Researcher: The target is sporulation protein YabP from Oscillospiraceae: MEEEKRHFITMENREKLTITEVEDVESFDEEKVVVYTSMGTMTVIGSEFRIHKLNVEDGQLVIEGEIDEIKYSQTRETSNQGGFFSRLFQ

The starting nanobody, numbered sequentially rather than by an antibody scheme, is: QVQLQESGGGLVQPGGSLRLSCAASGLGFVILAIGWFRQAPGKEREFVAMIRFIRDRTDYADSVKGRFTISRDNGKNTVYLQMDSLKPEDTAVYYCAAPYVGINTPIKDGLLASWGQGTQVTVSS

Here is the predicted structure of the unmutated complex.
Amino acid sequence: MEEEKRHFITMENREKLTITEVEDVESFDEEKVVVYTSMGTMTVIGSEFRIHKLNVEDGQLVIEGEIDEIKYSQTRETSNQGGFFSRLFQ
Amino acid sequence: QVQLQESGGGLVQPGGSLRLSCAASGLGFVILAIGWFRQAPGKEREFVAMIRFIRDRTDYADSVKGRFTISRDNGKNTVYLQMDSLKPEDTAVYYCAAPYVGINTPIKDGLLASWGQGTQVTVSS
Repeated sequence: MEEEKRHFITMENREKLTITEVEDVESFDEEKVVVYTSMGTMTVIGSEFRIHKLNVEDGQLVIEGEIDEIKYSQTRETSNQGGFFSRLFQ
Repeated sequence: QVQLQESGGGLVQPGGSLRLSCAASGLGFVILAIGWFRQAPGKEREFVAMIRFIRDRTDYADSVKGRFTISRDNGKNTVYLQMDSLKPEDTAVYYCAAPYVGINTPIKDGLLASWGQGTQVTVSS
């Protein structure tokens, strides 16, 4: 039986957030996480963030902290491809 | 704390080939991509190619498309740059670079990056 890849998020106690189908990472800090997913750009706002797991093989990200807001925005605009490398060059 | 080691540089005639390797190591980190950059004497460092580890997506500078191929060992943190049809204009020091994130540590640092020390590629008759 063929499995279909799907984007899911699972949140436990507003302290642990699991995100699937992550395609790239835009930015991480202790209050804000921005990632690109198959369903758009996802912004997570909160506090005391740390990365519990990032599996690059299946695109799974698990963050821990206090989660206040989860927001999707439109898919990458012009030049979003350069997120990581843009910061390396600056 | 991610450490990168380049290898495979050398002297080659025009039209020849070289294969560069970049091996990444480090405990407690996840590497997001490895890219290659080059710098010729008197010039600015320029992007050459990259492979993103999530979904193994590749990108190339226009000047090397069709001649260079970036690839990755499956499940490993070693990346190769196959350079074919080399020209004198490809002469440069080649650096690999890797953005990465720490696991279970405060994200005070945000995205981190490591650079290799560089490997010389010389294309000359």

Modeller: Nothing here comes from an assay; every structure and every effect on binding is a model's prediction.

Researcher: In the binder's CDR3, P106 only grazes target F49. How does P106I affect the favourability of binding?

Modeller: It is predicted to be essentially unaffected, so the parent sequence stays. Isoleucine reaches target E30 and E48, and binder V101 picks up target F28. Hydrophobic contact with two exposed glutamates may be worth little.

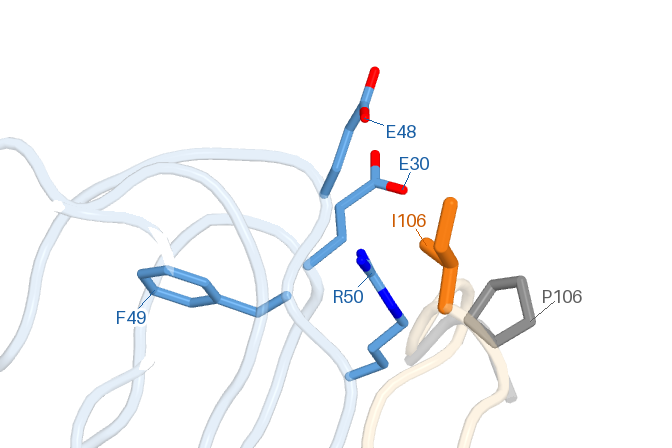
P106I near target E30, E48, F49 and R50, with the old side chain gray, the new one orange and target residues blue. Dashes in these pictures mark polar contacts in a single prediction; the text counts only contacts that most of the models share.

Researcher: R52 in CDR2 forms a salt bridge with target D24, while I103 skims the target's I51–L54 strand and P106 its F49. Does R52E/I103H/P106W hurt binding?

Modeller: Yes, predicted binding suffers badly, and no reliable pose emerges. Putting a negative charge against D24 is a plausible cause, but the swaps can't be separated.

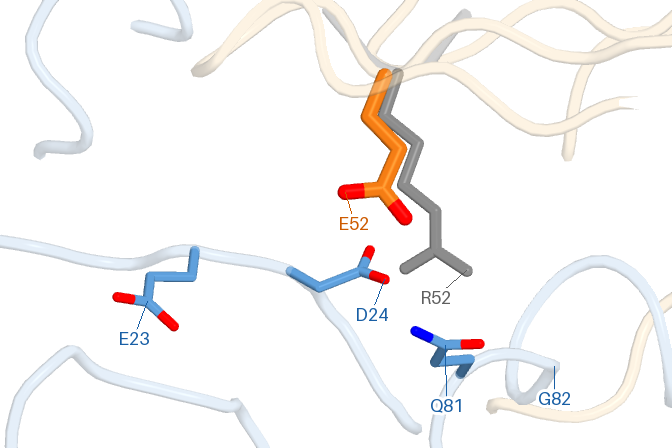
R52E laid onto the parent's pose, near target E23, D24, Q81 and G82.

Researcher: Binder A33 rests on target F85, L111 on F84, and I107 on F28, D29 and F49–I51. Is A33G/I107E/L111I the better binder?

Modeller: No, it is predicted to be comparable. G33 loses steady contact, I111 moves to target S27, and binder R57 loses its salt bridge to D24. E107 packs less widely but forms backbone hydrogen bonds with target E30 and F49, which may compensate.

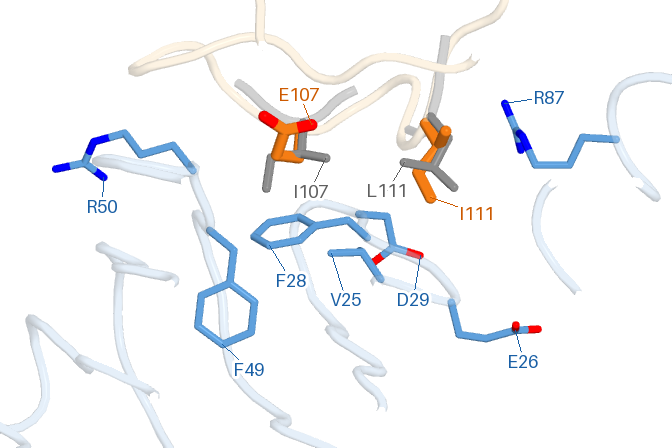
I107E and L111I among target V25, F28, D29, F49 and R87.

Researcher: What does I107L alone do, given that isoleucine's contacts with target F28, D29 and F49–I51?

Modeller: Computed binding stays about level. Leucine keeps those contacts and makes the same backbone bonds as glutamate, while binder V101 loses target I51. This position seems tolerant, perhaps because backbone pairing needs no particular side chain.

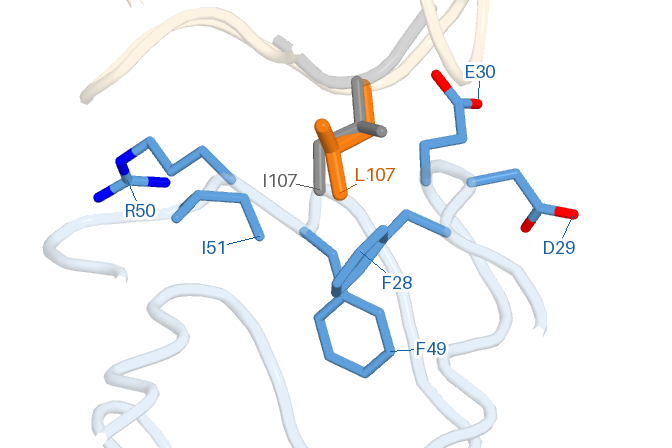
I107L beside target F28, D29, E30 and F49–I51.

Researcher: Before I order P106R, which replaces the proline grazing target F49, does it hurt binding?

Modeller: No, the prediction is essentially neutral. Arginine only brushes target E48 and R50, forming no salt bridge, so its charge apparently goes unused. Binder F37 gains target L88, while A33 loses F85.

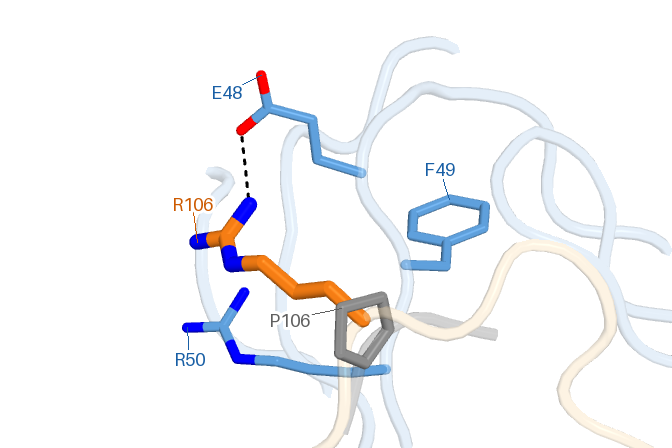
P106R near target E48, F49 and R50.

Researcher: A113 in CDR3 sits against L88 in the target's helix. Is A113F the stronger binder?

Modeller: No, it is expected to bind similarly. The ring still meets only L88, though binder V101 gains target F28. The extra bulk seems to find no pocket to fill.

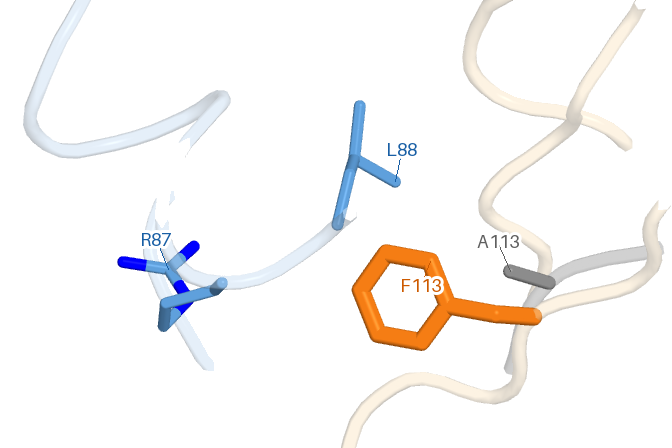
A113F beside target R87 and L88.

Researcher: In CDR2, I54 lies against target V22, E23 and V56, and R55 pairs with E23. I103 skims target I51–L54. How does binding respond to I54P/R55F/I103M?

Modeller: It falls sharply in the prediction, leaving no trustworthy pose. Proline could distort the loop and phenylalanine cannot form a salt bridge, but no single swap can be blamed.

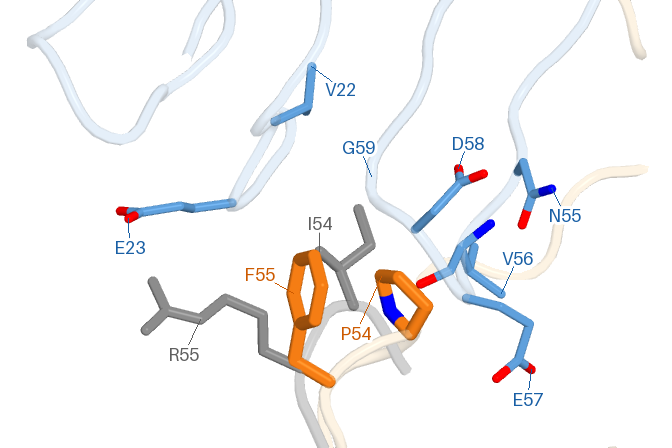
I54P and R55F laid onto the parent's pose, near target V22, E23 and V56.

Researcher: Does A33G/P106I/L111I cost any binding? The old residues touch target F85, F49 (faintly) and F84, respectively.

Modeller: No, it is predicted to help, and this design becomes the parent sequence. I111 spans target S27, F28 and F84, linking strand and helix, and I106 meets E30 and E48. Binder I54 gains target D24 and V101 gains F28, while G33 hardly reaches F85 and F37 loses it. All three swaps appeared in neutral designs, so the benefit may depend on the combination.

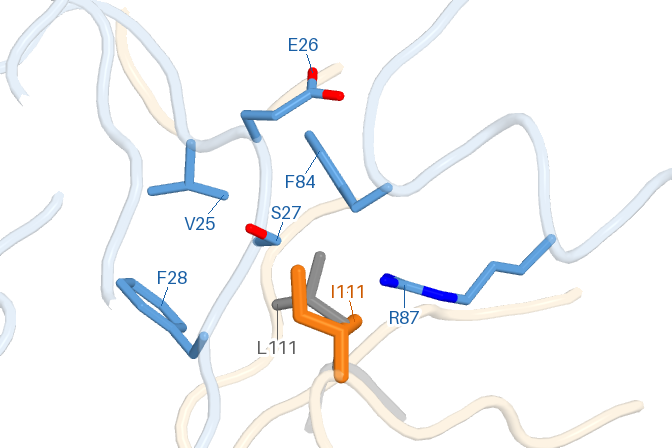
L111I among target V25, S27, F28, F84 and R87.

Researcher: Now binder I54 covers target V22–D24 and V56, I111 spans S27, F28 and F84, and A113 just brushes L88. Is I54L/I111L/A113K better?

Modeller: No, predicted comparable, so the parent stays. Leucine at 54 keeps the same partners, and L111 retreats to target V25. K113 lies along target L88 and F89 and hydrogen-bonds to the L88 backbone, possibly offsetting that retreat.

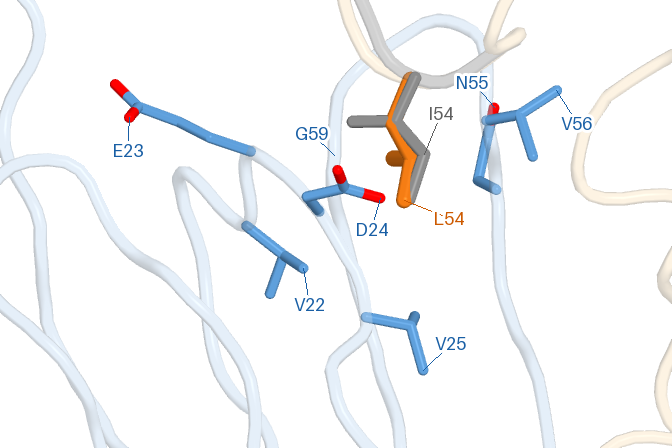
I54L beside target V22–V25 and V56.

Researcher: Binder G35 is just within reach of target F85, V101 contacts F28 and I51, and I106 contacts E30 and E48. What happens with G35F/V101I/I106T?

Modeller: Predicted binding goes down. F35 meets target F84, F85 and L88, and binder F47 gains F85, but M50 and P99 lose it, so the new ring may displace existing packing. I101 trades target F28 for L54, T106 makes no steady contact, and binder I107 loses its backbone bond to E30. Any of these could contribute.

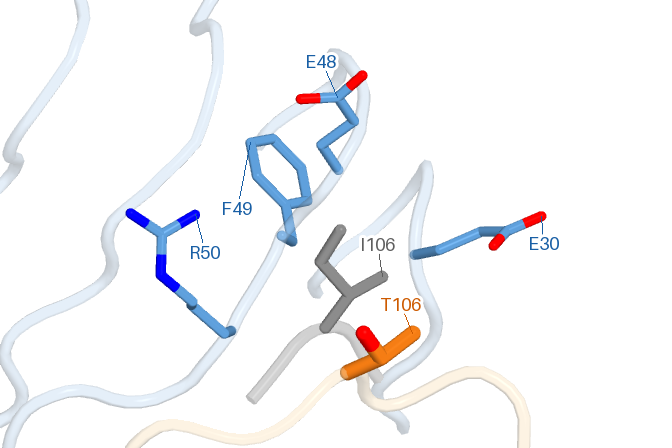
I106T near target E30 and E48–R50.

Researcher: Does I111Y weaken binding, given the isoleucine's contacts with target S27, F28 and F84?

Modeller: Yes, the model expects it to. Tyrosine keeps those partners, adds target G83, and hydrogen-bonds with the S27 backbone and R87. The contacts don't explain the loss, though the space may suit a compact aliphatic group better than a polar ring.

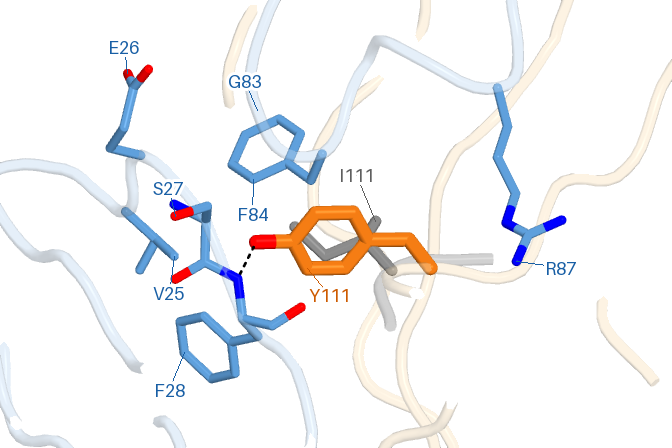
I111Y among target S27, F28, G83, F84 and R87.

Researcher: Binder I54 covers target V22–D24 and V56, P99 rests on F84 and F85, and V101 on F28 and I51. Is I54V/P99S/V101I an improvement?

Modeller: No, it is predicted worse. V54 gives up target V22 and D24 while gaining L54, S99 loses F85, and I101 keeps the same partners. Binder R55 and I107 also lose packing. The smaller side chains may loosen the fit, but none is isolated.

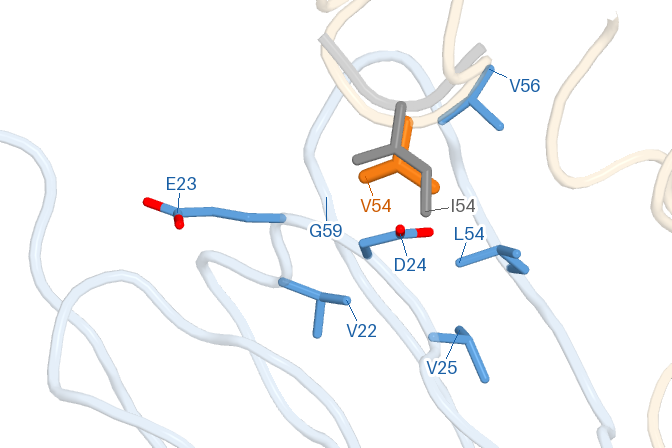
I54V near target V22–V25, L54 and V56.

Researcher: F53 in CDR2 leans on target V56. How does F53W change binding?

Modeller: The computed binding weakens. Tryptophan still touches only V56, while binder R55 switches its salt bridge from target E23 to E21 and I54 loses D24. The larger ring probably nudges the loop out of place.

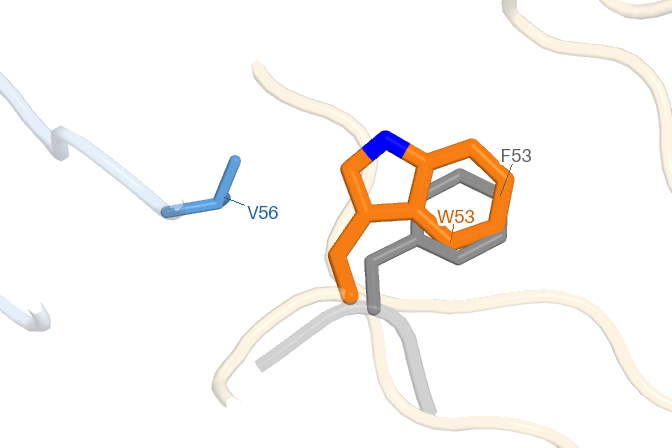
F53W beside target V56.

Researcher: Binder R55 lies along target E23 and forms that salt bridge. Does R55N hurt?

Modeller: Yes, predicted binding suffers. Asparagine hydrogen-bonds to the E23 backbone, and binder I54 slides from target V56 to L54. A short, neutral side chain apparently cannot replace arginine's reach and charge.

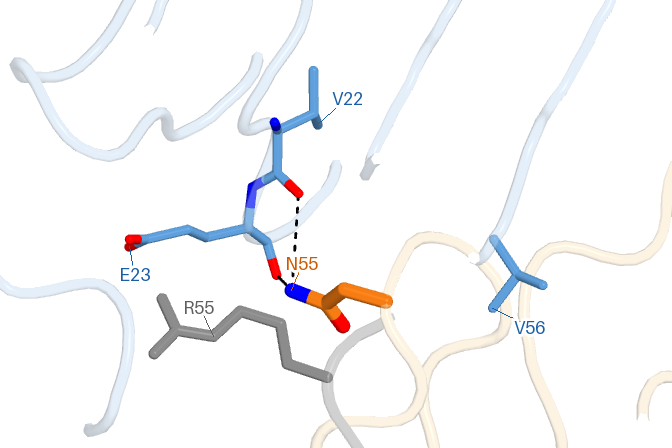
R55N near target V22, E23 and V56.

Researcher: Binder R52 pairs with target D24, rests on F84 and F85, and bonds to the N80 and G82 backbones. R55 pairs with E23, and I106 touches E30 and E48. Is R52H/R55M/I106W better?

Modeller: No, it is modelled as weaker. H52 keeps only F85, M55 touches E23 without a charge, and W106 keeps only E48. Binder I107 also lets go of target F49. Losing both salt bridges is a likely cause, consistent with R55N, though the swaps come together.

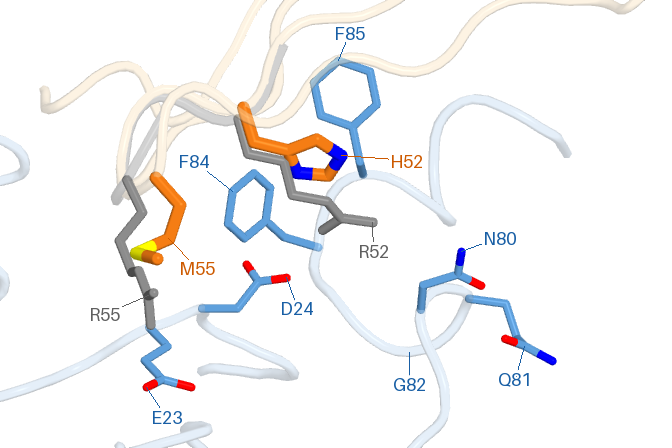
R52H and R55M near target E23, D24, N80, G82, F84 and F85.

Researcher: P99 in CDR3 rests on target F84 and F85. What does P99R do to binding?

Modeller: Predicted binding goes up, making this the parent sequence. Arginine keeps both rings, forms a salt bridge with target D24, and hydrogen-bonds to the backbones of V25, E26 and F84. Binder F37 and A97 gain F85 and M50 gains F84, although I54, V101 and I107 each lose a contact. Arginine's long stem probably preserves the packing while its charged tip satisfies the acidic strand.

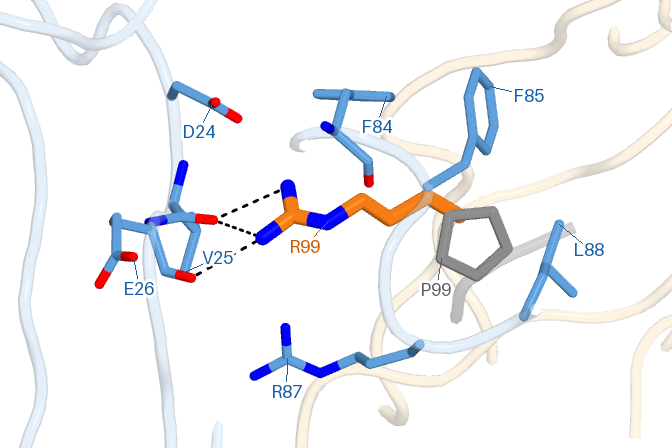
P99R among target D24, V25, E26, F84 and F85.

Researcher: Binder A97 now touches target F85. Is there a penalty for A97Y?

Modeller: Yes, binding is expected to drop. Tyrosine adds target L88, but hydrogen bonds disappear between binder R57, R99 and I111 and target E23, E26 and R87, respectively. The bulk may shift the helix and disturb that network.

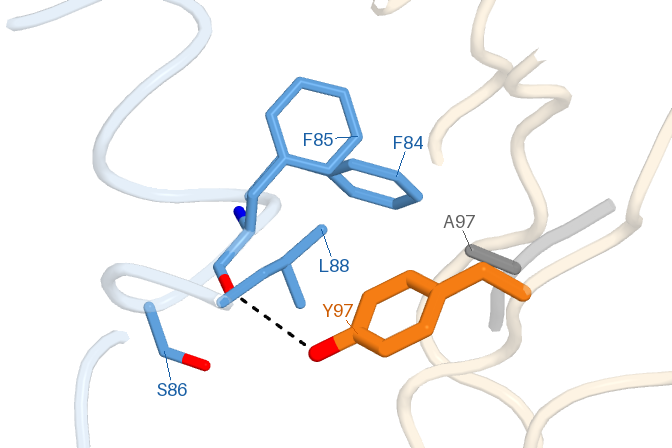
A97Y beside target F84, F85, S86 and L88.

Researcher: Binder I34 hardly touches target F85, and G102 hardly touches I51. N104 pairs backbones with I51 and hydrogen-bonds to H52. Is I34M/G102L/N104D the better binder?

Modeller: Yes, predicted better, and it becomes the parent sequence. M34 and L102 remain peripheral, and D104 keeps both bonds despite sitting near the like-charged target E64. Binder I103 gains target H52, and the backbone of framework G75 bonds to E57. These modest changes don't clearly explain the gain or single out a swap.

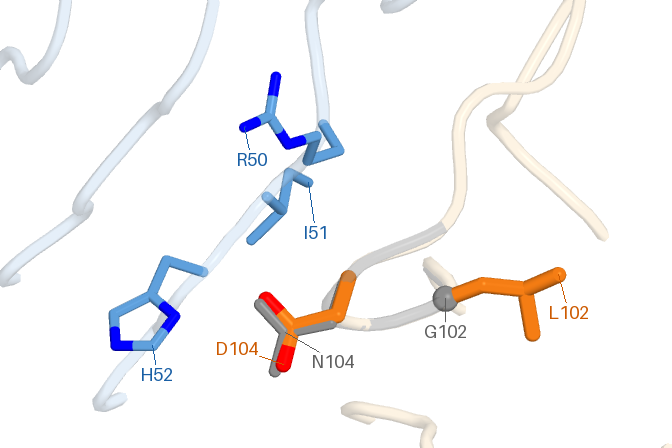
N104D and G102L beside target R50, I51 and H52.

Researcher: Which design is best overall?

Modeller: That one, carrying A33G/I34M/P99R/G102L/N104D/P106I/L111I. It is predicted to bind far better than the start, with a confidently modelled interface. Its sequence is: QVQLQESGGGLVQPGGSLRLSCAASGLGFVILGMGWFRQAPGKEREFVAMIRFIRDRTDYADSVKGRFTISRDNGKNTVYLQMDSLKPEDTAVYYCAARYVLIDTIIKDGILASWGQGTQVTVSS

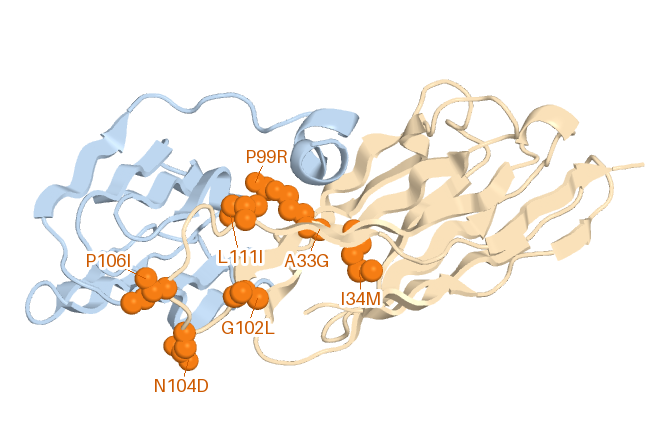
The final complex, with the target pale blue, the binder pale orange and side chains that differ from the start as orange spheres.

Researcher: What does this target want from a binder?

Modeller: The predictions favor positive charge facing its acidic strand: binder R55 at target E23, and R52 and R99 at D24. Single swaps support arginine at 55 and 99; the evidence for 52 comes from combinations.

They also favor hydrophobic cover for the target's helical F84, F85, L88 and F89, supplied by binder F37, M50, A97, A113, W115 and the stem of R99. A compact aliphatic residue suits 111, against target S27 and F28. Phenylalanine at 53 and isoleucine or leucine at 54 suit the patch around target V56, while 104 pairs with the target strand at I51 and H52. Binder positions 106, 107 and 113 tolerate some variety.

The predictions argue against removing the arginines at 52 and 55, or putting larger rings at 53, 97 and 111, where added bulk weakens modelled binding even when it adds contacts.